User: The target is a T9SS type A sorting domain-containing protein from Bacteroidota.

Target sequence: MFAKTKTTTFIDNLTVEVDDIVPSPLHVVLLSEDGKICCKTQKLISTASTSFCIEGLSELPYGVYTLQCIQGDEMVECKAVKRV

Starting antibody Fv, numbered sequentially along each chain: VH: QVQLQESGPGLVKPSETLSLTCTVSGGSRRIGYYHWGWIRQPPGKGLEWIGSIYNSETTYYNPSLKSRVTISVDTSKNQFSLKMNSMTAADTAVYYCARGRPYVPEDSPLGVTFGFDYWGQGTLVTVSS VL: QSALTQPPSVSGAPGQRVAISCTGSSANILGDDAVHWYQQLPRTAPKLLIYGGTHRPSGVPDRFSGSQSGTSASLVITGLQPEDEADYFCQSYGTSSRGHVFGTGTKVTVL

Predicted complex (target, then binder):
């Protein structure tokens, strides 16, 4: 996986780790179990930072979420569980 | 450069199962990083999406076909496959495999979308006694 | 069948402008999906022509343009050329359904 979450569970934030540094931005979309977009952001990953934290997730309902990571023409999905 | 090639029988008897394989070759060898789809086109008619597979494990199907379609991946061979049960004459079509390219619209609340940027050449499947 | 609606055919003389509409039902091309367009020359596989509503892949001439508003999308060909005679399909992707829907197709005839 060129990107993955650091942990499989979260409360307030979710850290994404990236294996490759390329000139394309990393796009991140967080989906609820029923497919609604909870968060959408992007960041250009550099040698100074190979990870970033998605913050502001404390108000999300408990449940299973899908994190979509897109870079160039590649995409991966990760499951993450919101816990209290 | 990515290349896709469909393979399988060109003739299937009514009520039998169609089995097709798409072999992915070229610059992108990590089949699990892409969205892969099957699309068909009856002669002289339009395109119909059959189903897709994500991350080599999660499948979604056209609701009108879902009861008789299975899509699977063999990551060791860079192949994904289509099985379609209970074939009839109405299933006679050219069958395409294709790669879905992800796109995230900028300055928009919209999520990921997919356009099919690489297609196989297509294979005609005829359903006849 | 939940296909996107396109006119069956449009025609124009060389150099003219033609437009192809793509409209959804109450649930499709639904403000939450970007529309893609394909050109299909006779006896060939479809080729991605427009993605994300408005973007041209490398190698697609700028006389092809896409736009999208509400439940409707449009492909415009300006400066119509004889080689543009083909079938054209729109397609949408649903974020929640994870499904694809193609349009009914439009034959462009160059007179």

Model: Every structure and binding outcome here comes from prediction, and none is measured.

User: Tell me whether heavy-chain P109F with L110A affects binding.

Model: It doesn't appear to in the predictions, so the starting design remains the incumbent. Position 109 in CDR-H3 only grazes target I37 and K40 with either residue. Position 110 hydrogen-bonds to target K40 through its backbone, which alanine can still do.

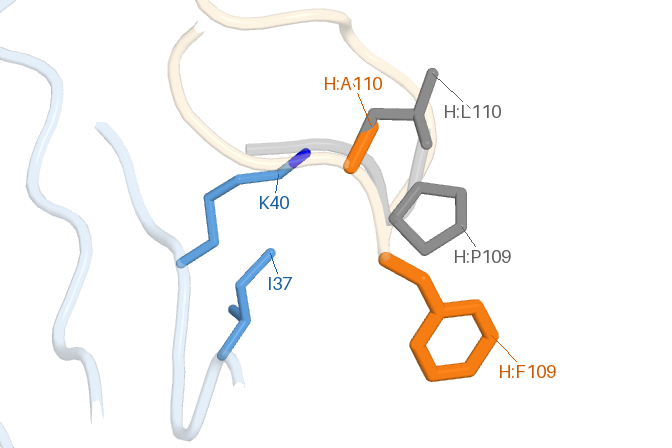
Heavy-chain P109F and L110A near target I37 and K40, with old side chains gray, new ones orange and target residues blue. In every panel, a dashed line is a polar contact in that particular model; the discussion ignores those that don't recur across predictions.

User: True or false: heavy-chain R30H with V104G would cost some binding.

Model: True, the predicted loss is large, and the complex cannot be modelled reliably. In the incumbent, R30 in CDR-H1 forms a salt bridge with target E74, and V104 in CDR-H3 rests against target H27, K40 and I70. Histidine is mostly uncharged and glycine has no side chain, so either mutation could be responsible.

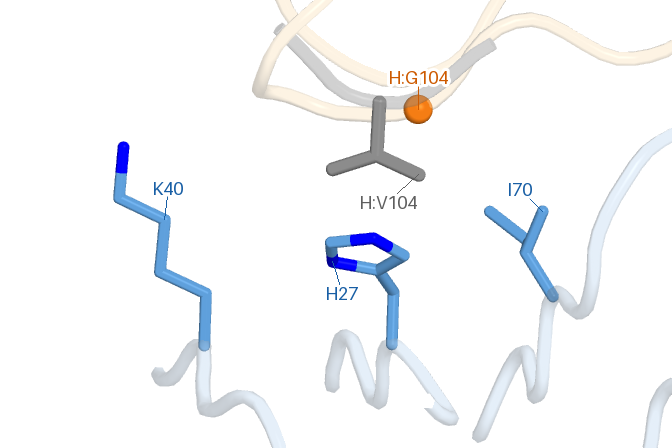
Heavy-chain V104G with target H27, K40 and I70.

User: Is heavy-chain V112T with F114K predicted to bind less well than the incumbent?

Model: Yes, much weaker binding is predicted, again without a dependable pose. In CDR-H3, V112 lies against target I70 and F114 against target M75. A hydroxyl and a charge probably suit these hydrophobic partners poorly.

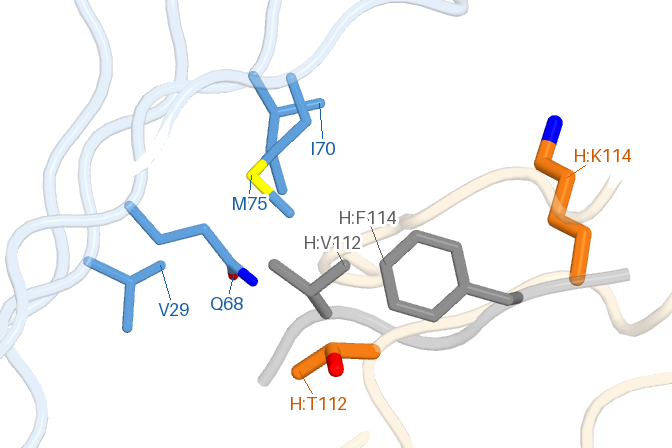
Heavy-chain V112T and F114K with target V29, Q68, I70 and M75.

User: Does heavy-chain S108G with light-chain T95R hurt binding?

Model: Yes, it is predicted to hurt. G108 keeps the backbone hydrogen bond to target K40. In CDR-L3, T95 skims target L31 and G35, while arginine skims G35 and I37. Such small shifts don't explain the loss.

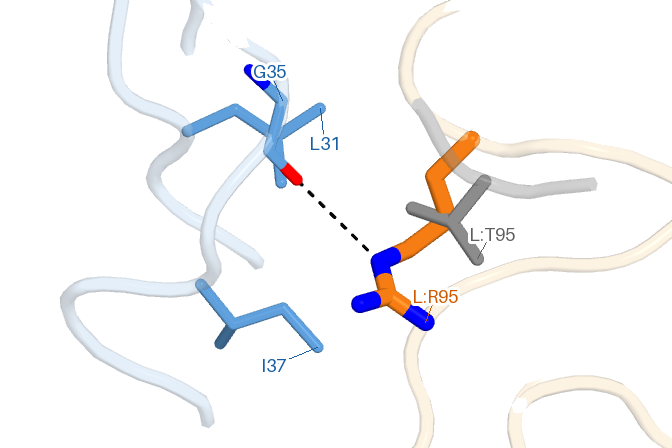
Light-chain T95R with target L31, G35 and I37.

User: What is the expected outcome of heavy-chain Y33S with Y54L?

Model: Improved binding is expected, and this becomes the incumbent. Y33 in CDR-H1 lies against target M1, F2, E74 and V76 and hydrogen-bonds to the M1 and F2 backbone. Serine keeps the E74 contact, adds a hydrogen bond to it and preserves the backbone pairing with target M75.

In CDR-H2, Y54 has no consistent partner, whereas leucine settles against target M75 and E77. Both smaller side chains may fit better, but this step cannot divide the credit.

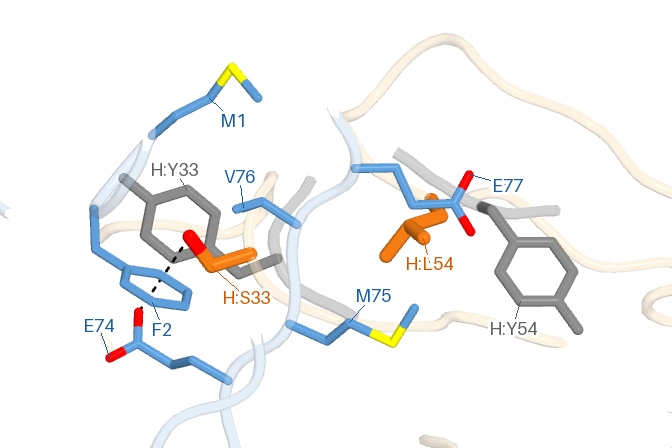
Heavy-chain Y33S and Y54L with target M1, F2 and E74 through E77.

User: I'm curious whether heavy-chain S56G with P109T is predicted to leave the target bound more firmly.

Model: No, about as firmly in the predictions, so the incumbent stays. Position 56 makes no lasting contact either way, and T109 only brushes target I37. The backbone hydrogen bond to target K40 passes from heavy-chain S108 to D107, suggesting an adaptable stretch of loop.

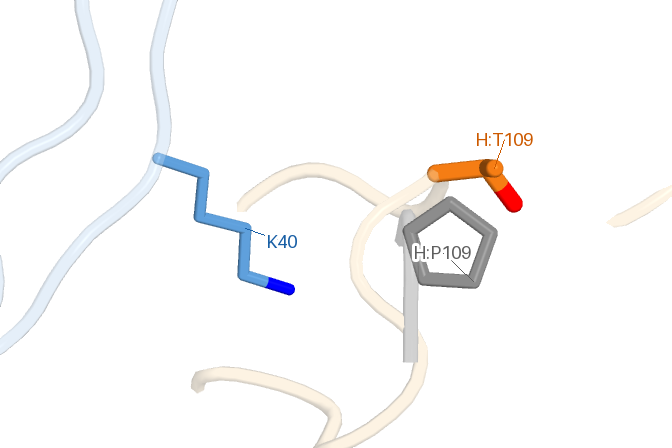
Heavy-chain P109T with target K40.

User: Tell me whether heavy-chain S28N with N55Q affects binding.

Model: It seems to: predicted binding weakens. Neither residue at 28 engages the target. Q55 keeps asparagine's contact with target V76 and hydrogen bond to the E77 backbone, and adds packing against E77. However, heavy-chain R101 leaves target D73 and light-chain T95 leaves target L31. The longer amide may shift how the antibody sits.

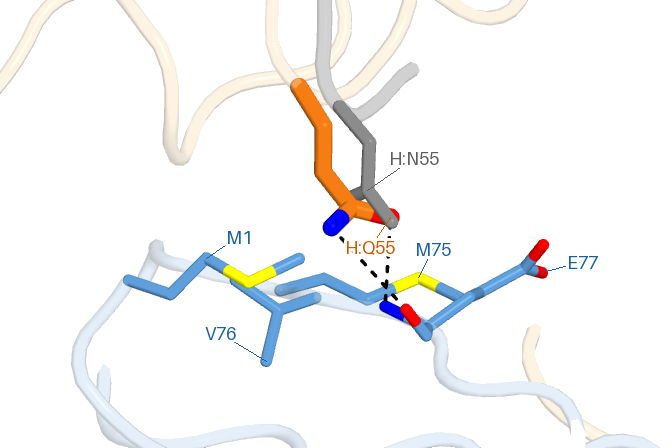
Heavy-chain N55Q with target M1, M75, V76 and E77.

User: True or false: heavy-chain P102I with light-chain S96R would cost some binding.

Model: True, much of the predicted binding is lost. Isoleucine retains proline's contacts with target I70, D73 and M75, and light-chain position 96 stays at the fringe of target D34 and G35. Yet heavy-chain R99 and R101 stop packing against D73, and light-chain T95 leaves target L31. Proline's rigid ring may help shape CDR-H3.

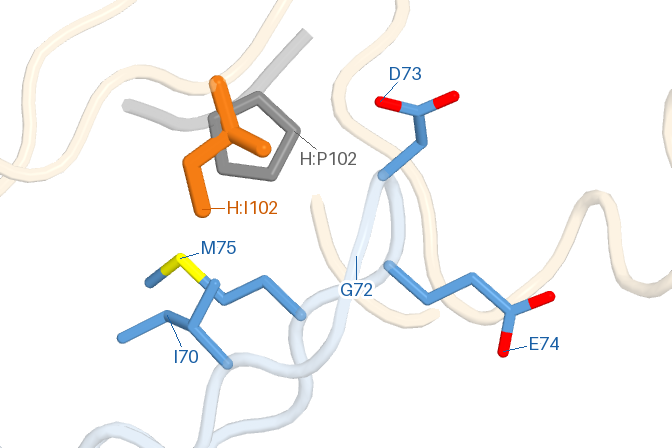
Heavy-chain P102I with target I70 and G72 through M75.

User: Would heavy-chain L54R with N55L be expected to bind less well than the incumbent?

Model: Yes, far weaker binding is predicted. R54 keeps leucine's contacts and adds a salt bridge to target E77, but L55 lacks asparagine's amide and loses both target V76 and the E77 backbone. Heavy-chain S33 also loses its backbone pairing with target M75. The new charge pair apparently cannot offset these losses.

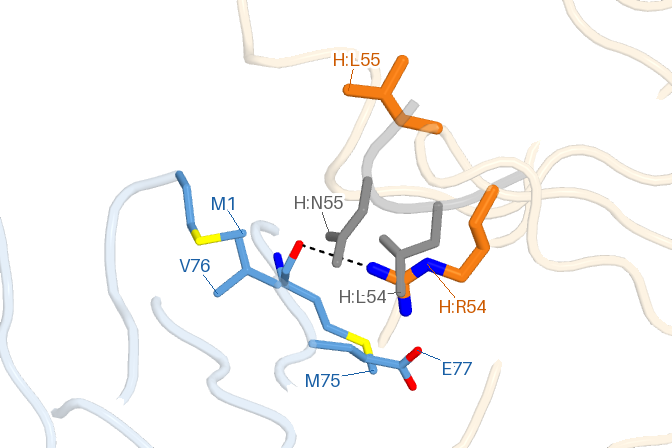
Heavy-chain L54R and N55L with target M1, M75, V76 and E77.

User: Does heavy-chain G32W with light-chain T95I hurt binding?

Model: Yes, badly, according to the prediction. G32 in CDR-H1 sits just beside target M75 and V76, while tryptophan finds no steady partner, perhaps for lack of room. Light-chain I95 gives up threonine's contact with target L31 and merely grazes G35.

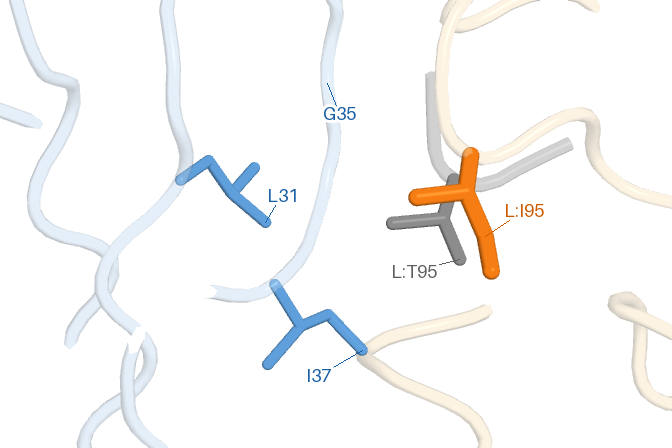
Light-chain T95I with target L31, G35 and I37.

User: What is the expected outcome of heavy-chain P102A with E106Y?

Model: Greatly diminished binding is expected. Alanine still meets target I70 and M75 but loses D73, and heavy-chain R99 stops packing there too. Position 106 has no stable contact before or after. This again suggests that proline organizes the loop around D73, although neither replacement comes alone.

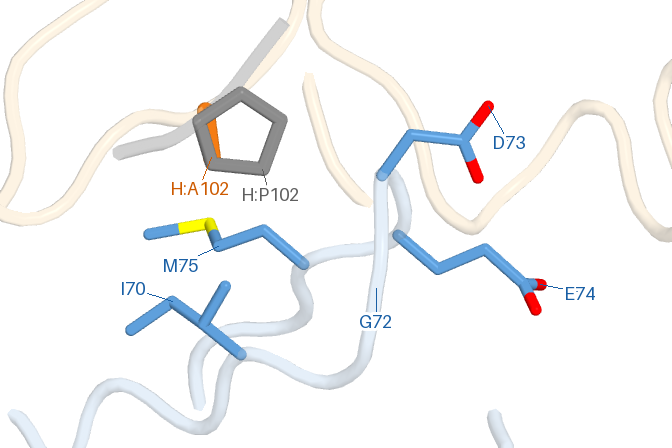
Heavy-chain P102A with target I70 and G72 through M75.

User: Is heavy-chain Y34W with G111E predicted to leave the target bound more firmly?

Model: No, far less firmly in the model. Y34 in CDR-H1 spans target D73 and E74, while tryptophan reaches only E74. Glutamate presses against target I37, which G111 only brushes, placing a charge beside a hydrophobic residue. Heavy-chain V112 also loses target M75, so added bulk may displace CDR-H3.

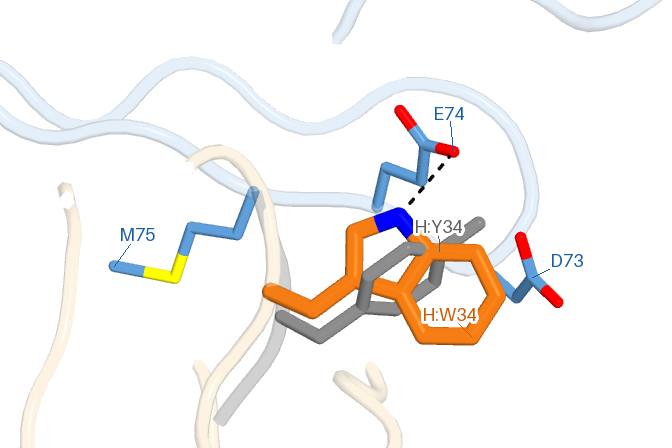
Heavy-chain Y34W with target D73, E74 and M75.

User: Tell me whether heavy-chain L54K with E106N affects binding.

Model: It seems to: modelled binding weakens. Lysine gains a salt bridge to target E77 but loses leucine's contact with target M75. N106 comes only lightly against target K40, and CDR-H3 trades its backbone hydrogen bonds to K40 for ones to target I37 and Q68. As with arginine, pairing charges at 54 comes with no net gain.

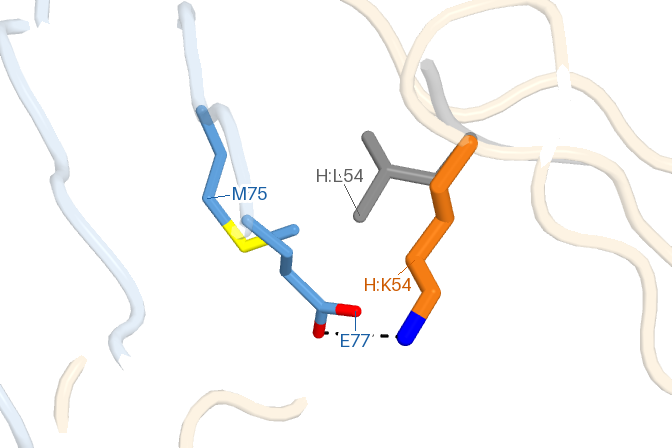
Heavy-chain L54K with target M75 and E77.

User: True or false: heavy-chain L54H with N55M would cost some binding.

Model: True, predicted binding drops. Histidine loses target M75 and scarcely reaches E77. Methionine lies against target M75 and V76 but lacks asparagine's hydrogen bond to the E77 backbone. The reduced contact of CDR-H2 with E77 may explain the result.

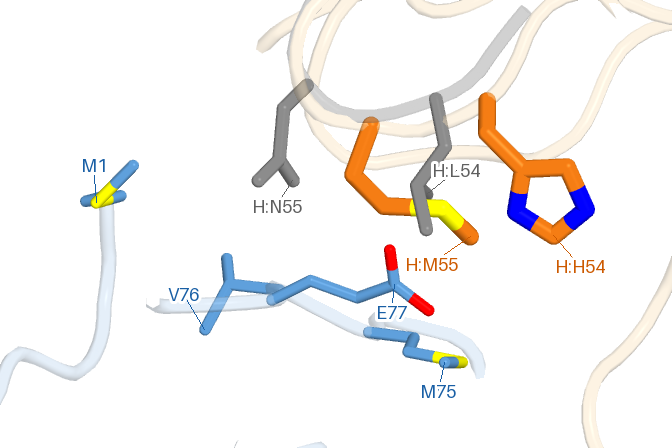
Heavy-chain L54H and N55M with target M1, M75, V76 and E77.

User: Is heavy-chain V104L with L110V predicted to bind less well than the incumbent?

Model: No, better binding is predicted, and this becomes the incumbent. L104 keeps target I70 and exchanges H27 and K40 for V29, a more hydrophobic setting that plausibly suits leucine. V110 loses the backbone hydrogen bond to target K40 and just skims G35 and I37.

Heavy-chain E106 replaces S108 in bonding to K40, heavy-chain P109 pairs with the target I37 backbone, and heavy-chain R29 reaches target V22. Either mutation could drive this rearrangement.

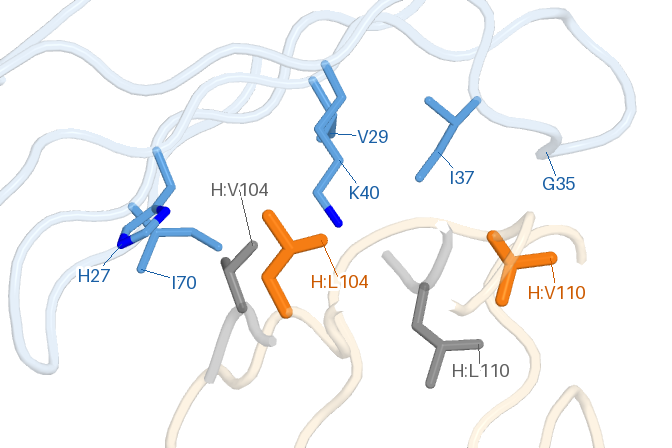
Heavy-chain V104L and L110V with target H27, V29, G35, I37, K40 and I70.

User: Does heavy-chain G111F with light-chain R98I hurt binding?

Model: Yes, the predicted damage is severe. Isoleucine removes the salt bridge from light-chain R98 to target E77. G111 lies close to target L31, G35, I37 and Q68, while phenylalanine leans on G35 and K36. Heavy-chain P102 loses target D73 and L104 loses target I70, suggesting that the ring pushes the loop aside.

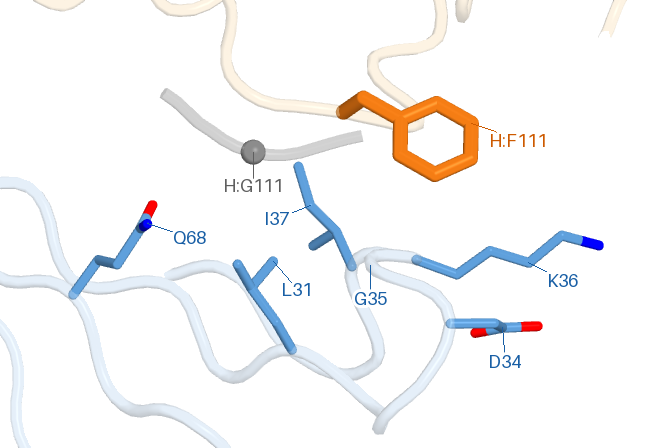
Heavy-chain G111F with target L31, D34 through I37, and Q68.

User: What is the expected outcome of heavy-chain R30Y with N55H?

Model: Diminished binding is expected. In the incumbent, R30 forms a salt bridge with target D20, whereas neutral tyrosine finds no regular partner. H55 keeps the hydrogen bond to the target E77 backbone and covers M75 through E77, but heavy-chain L54 loses both M75 and E77, possibly crowded out.

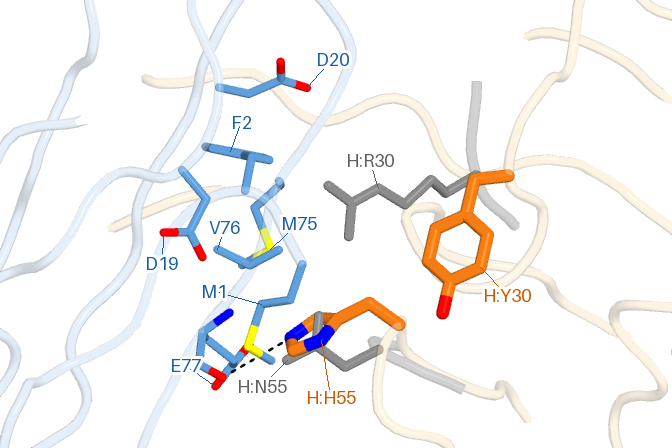
Heavy-chain R30Y and N55H with target M1, F2, D19, D20 and M75 through E77.

User: Which design comes out best, and what does this target want from a binder?

Model: The best predicted binder carries heavy-chain Y33S, Y54L, V104L and L110V, and its interface is modelled with confidence.

Final sequence: VH: QVQLQESGPGLVKPSETLSLTCTVSGGSRRIGSYHWGWIRQPPGKGLEWIGSILNSETTYYNPSLKSRVTISVDTSKNQFSLKMNSMTAADTAVYYCARGRPYLPEDSPVGVTFGFDYWGQGTLVTVSS VL: QSALTQPPSVSGAPGQRVAISCTGSSANILGDDAVHWYQQLPRTAPKLLIYGGTHRPSGVPDRFSGSQSGTSASLVITGLQPEDEADYFCQSYGTSSRGHVFGTGTKVTVL

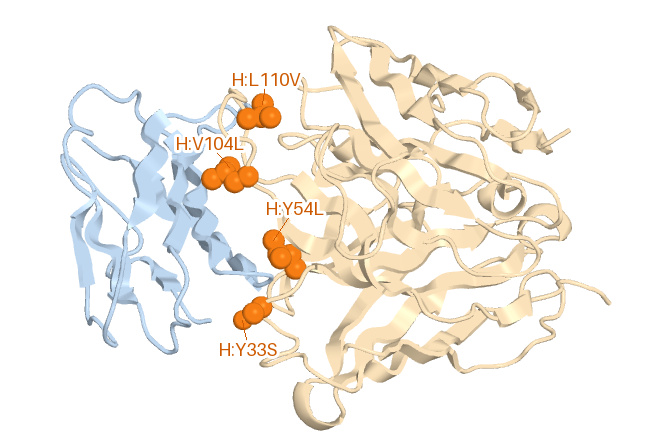
The whole final complex, with the target pale blue, the binder pale orange and side chains that differ from the start as orange spheres.

Model: The predictions favor a hydrophobic center on target V29, I70 and M75, covered by heavy-chain L54, P102, L104, V112 and F114. Around it they favor arginines facing acids: heavy-chain R29 and R30 at target D20, R29 also at E74, heavy-chain R99 at D73, and light-chain R98 at E77.

Along the target strand from E74 to E77, they favor small polar residues, heavy-chain S33 and N55, with Y34 spanning target D73 and E74. The CDR-H3 backbone holds target I37, K40 and Q68, and heavy-chain 109 tolerates varied side chains.

Because all mutations come in pairs, individual preferences remain inferences. With that caution, the predictions argue against adding bulk at heavy-chain G32 or G111, replacing heavy-chain P102 or N55, removing the interface arginines, or putting polar or charged side chains into the hydrophobic center, even for a new salt bridge.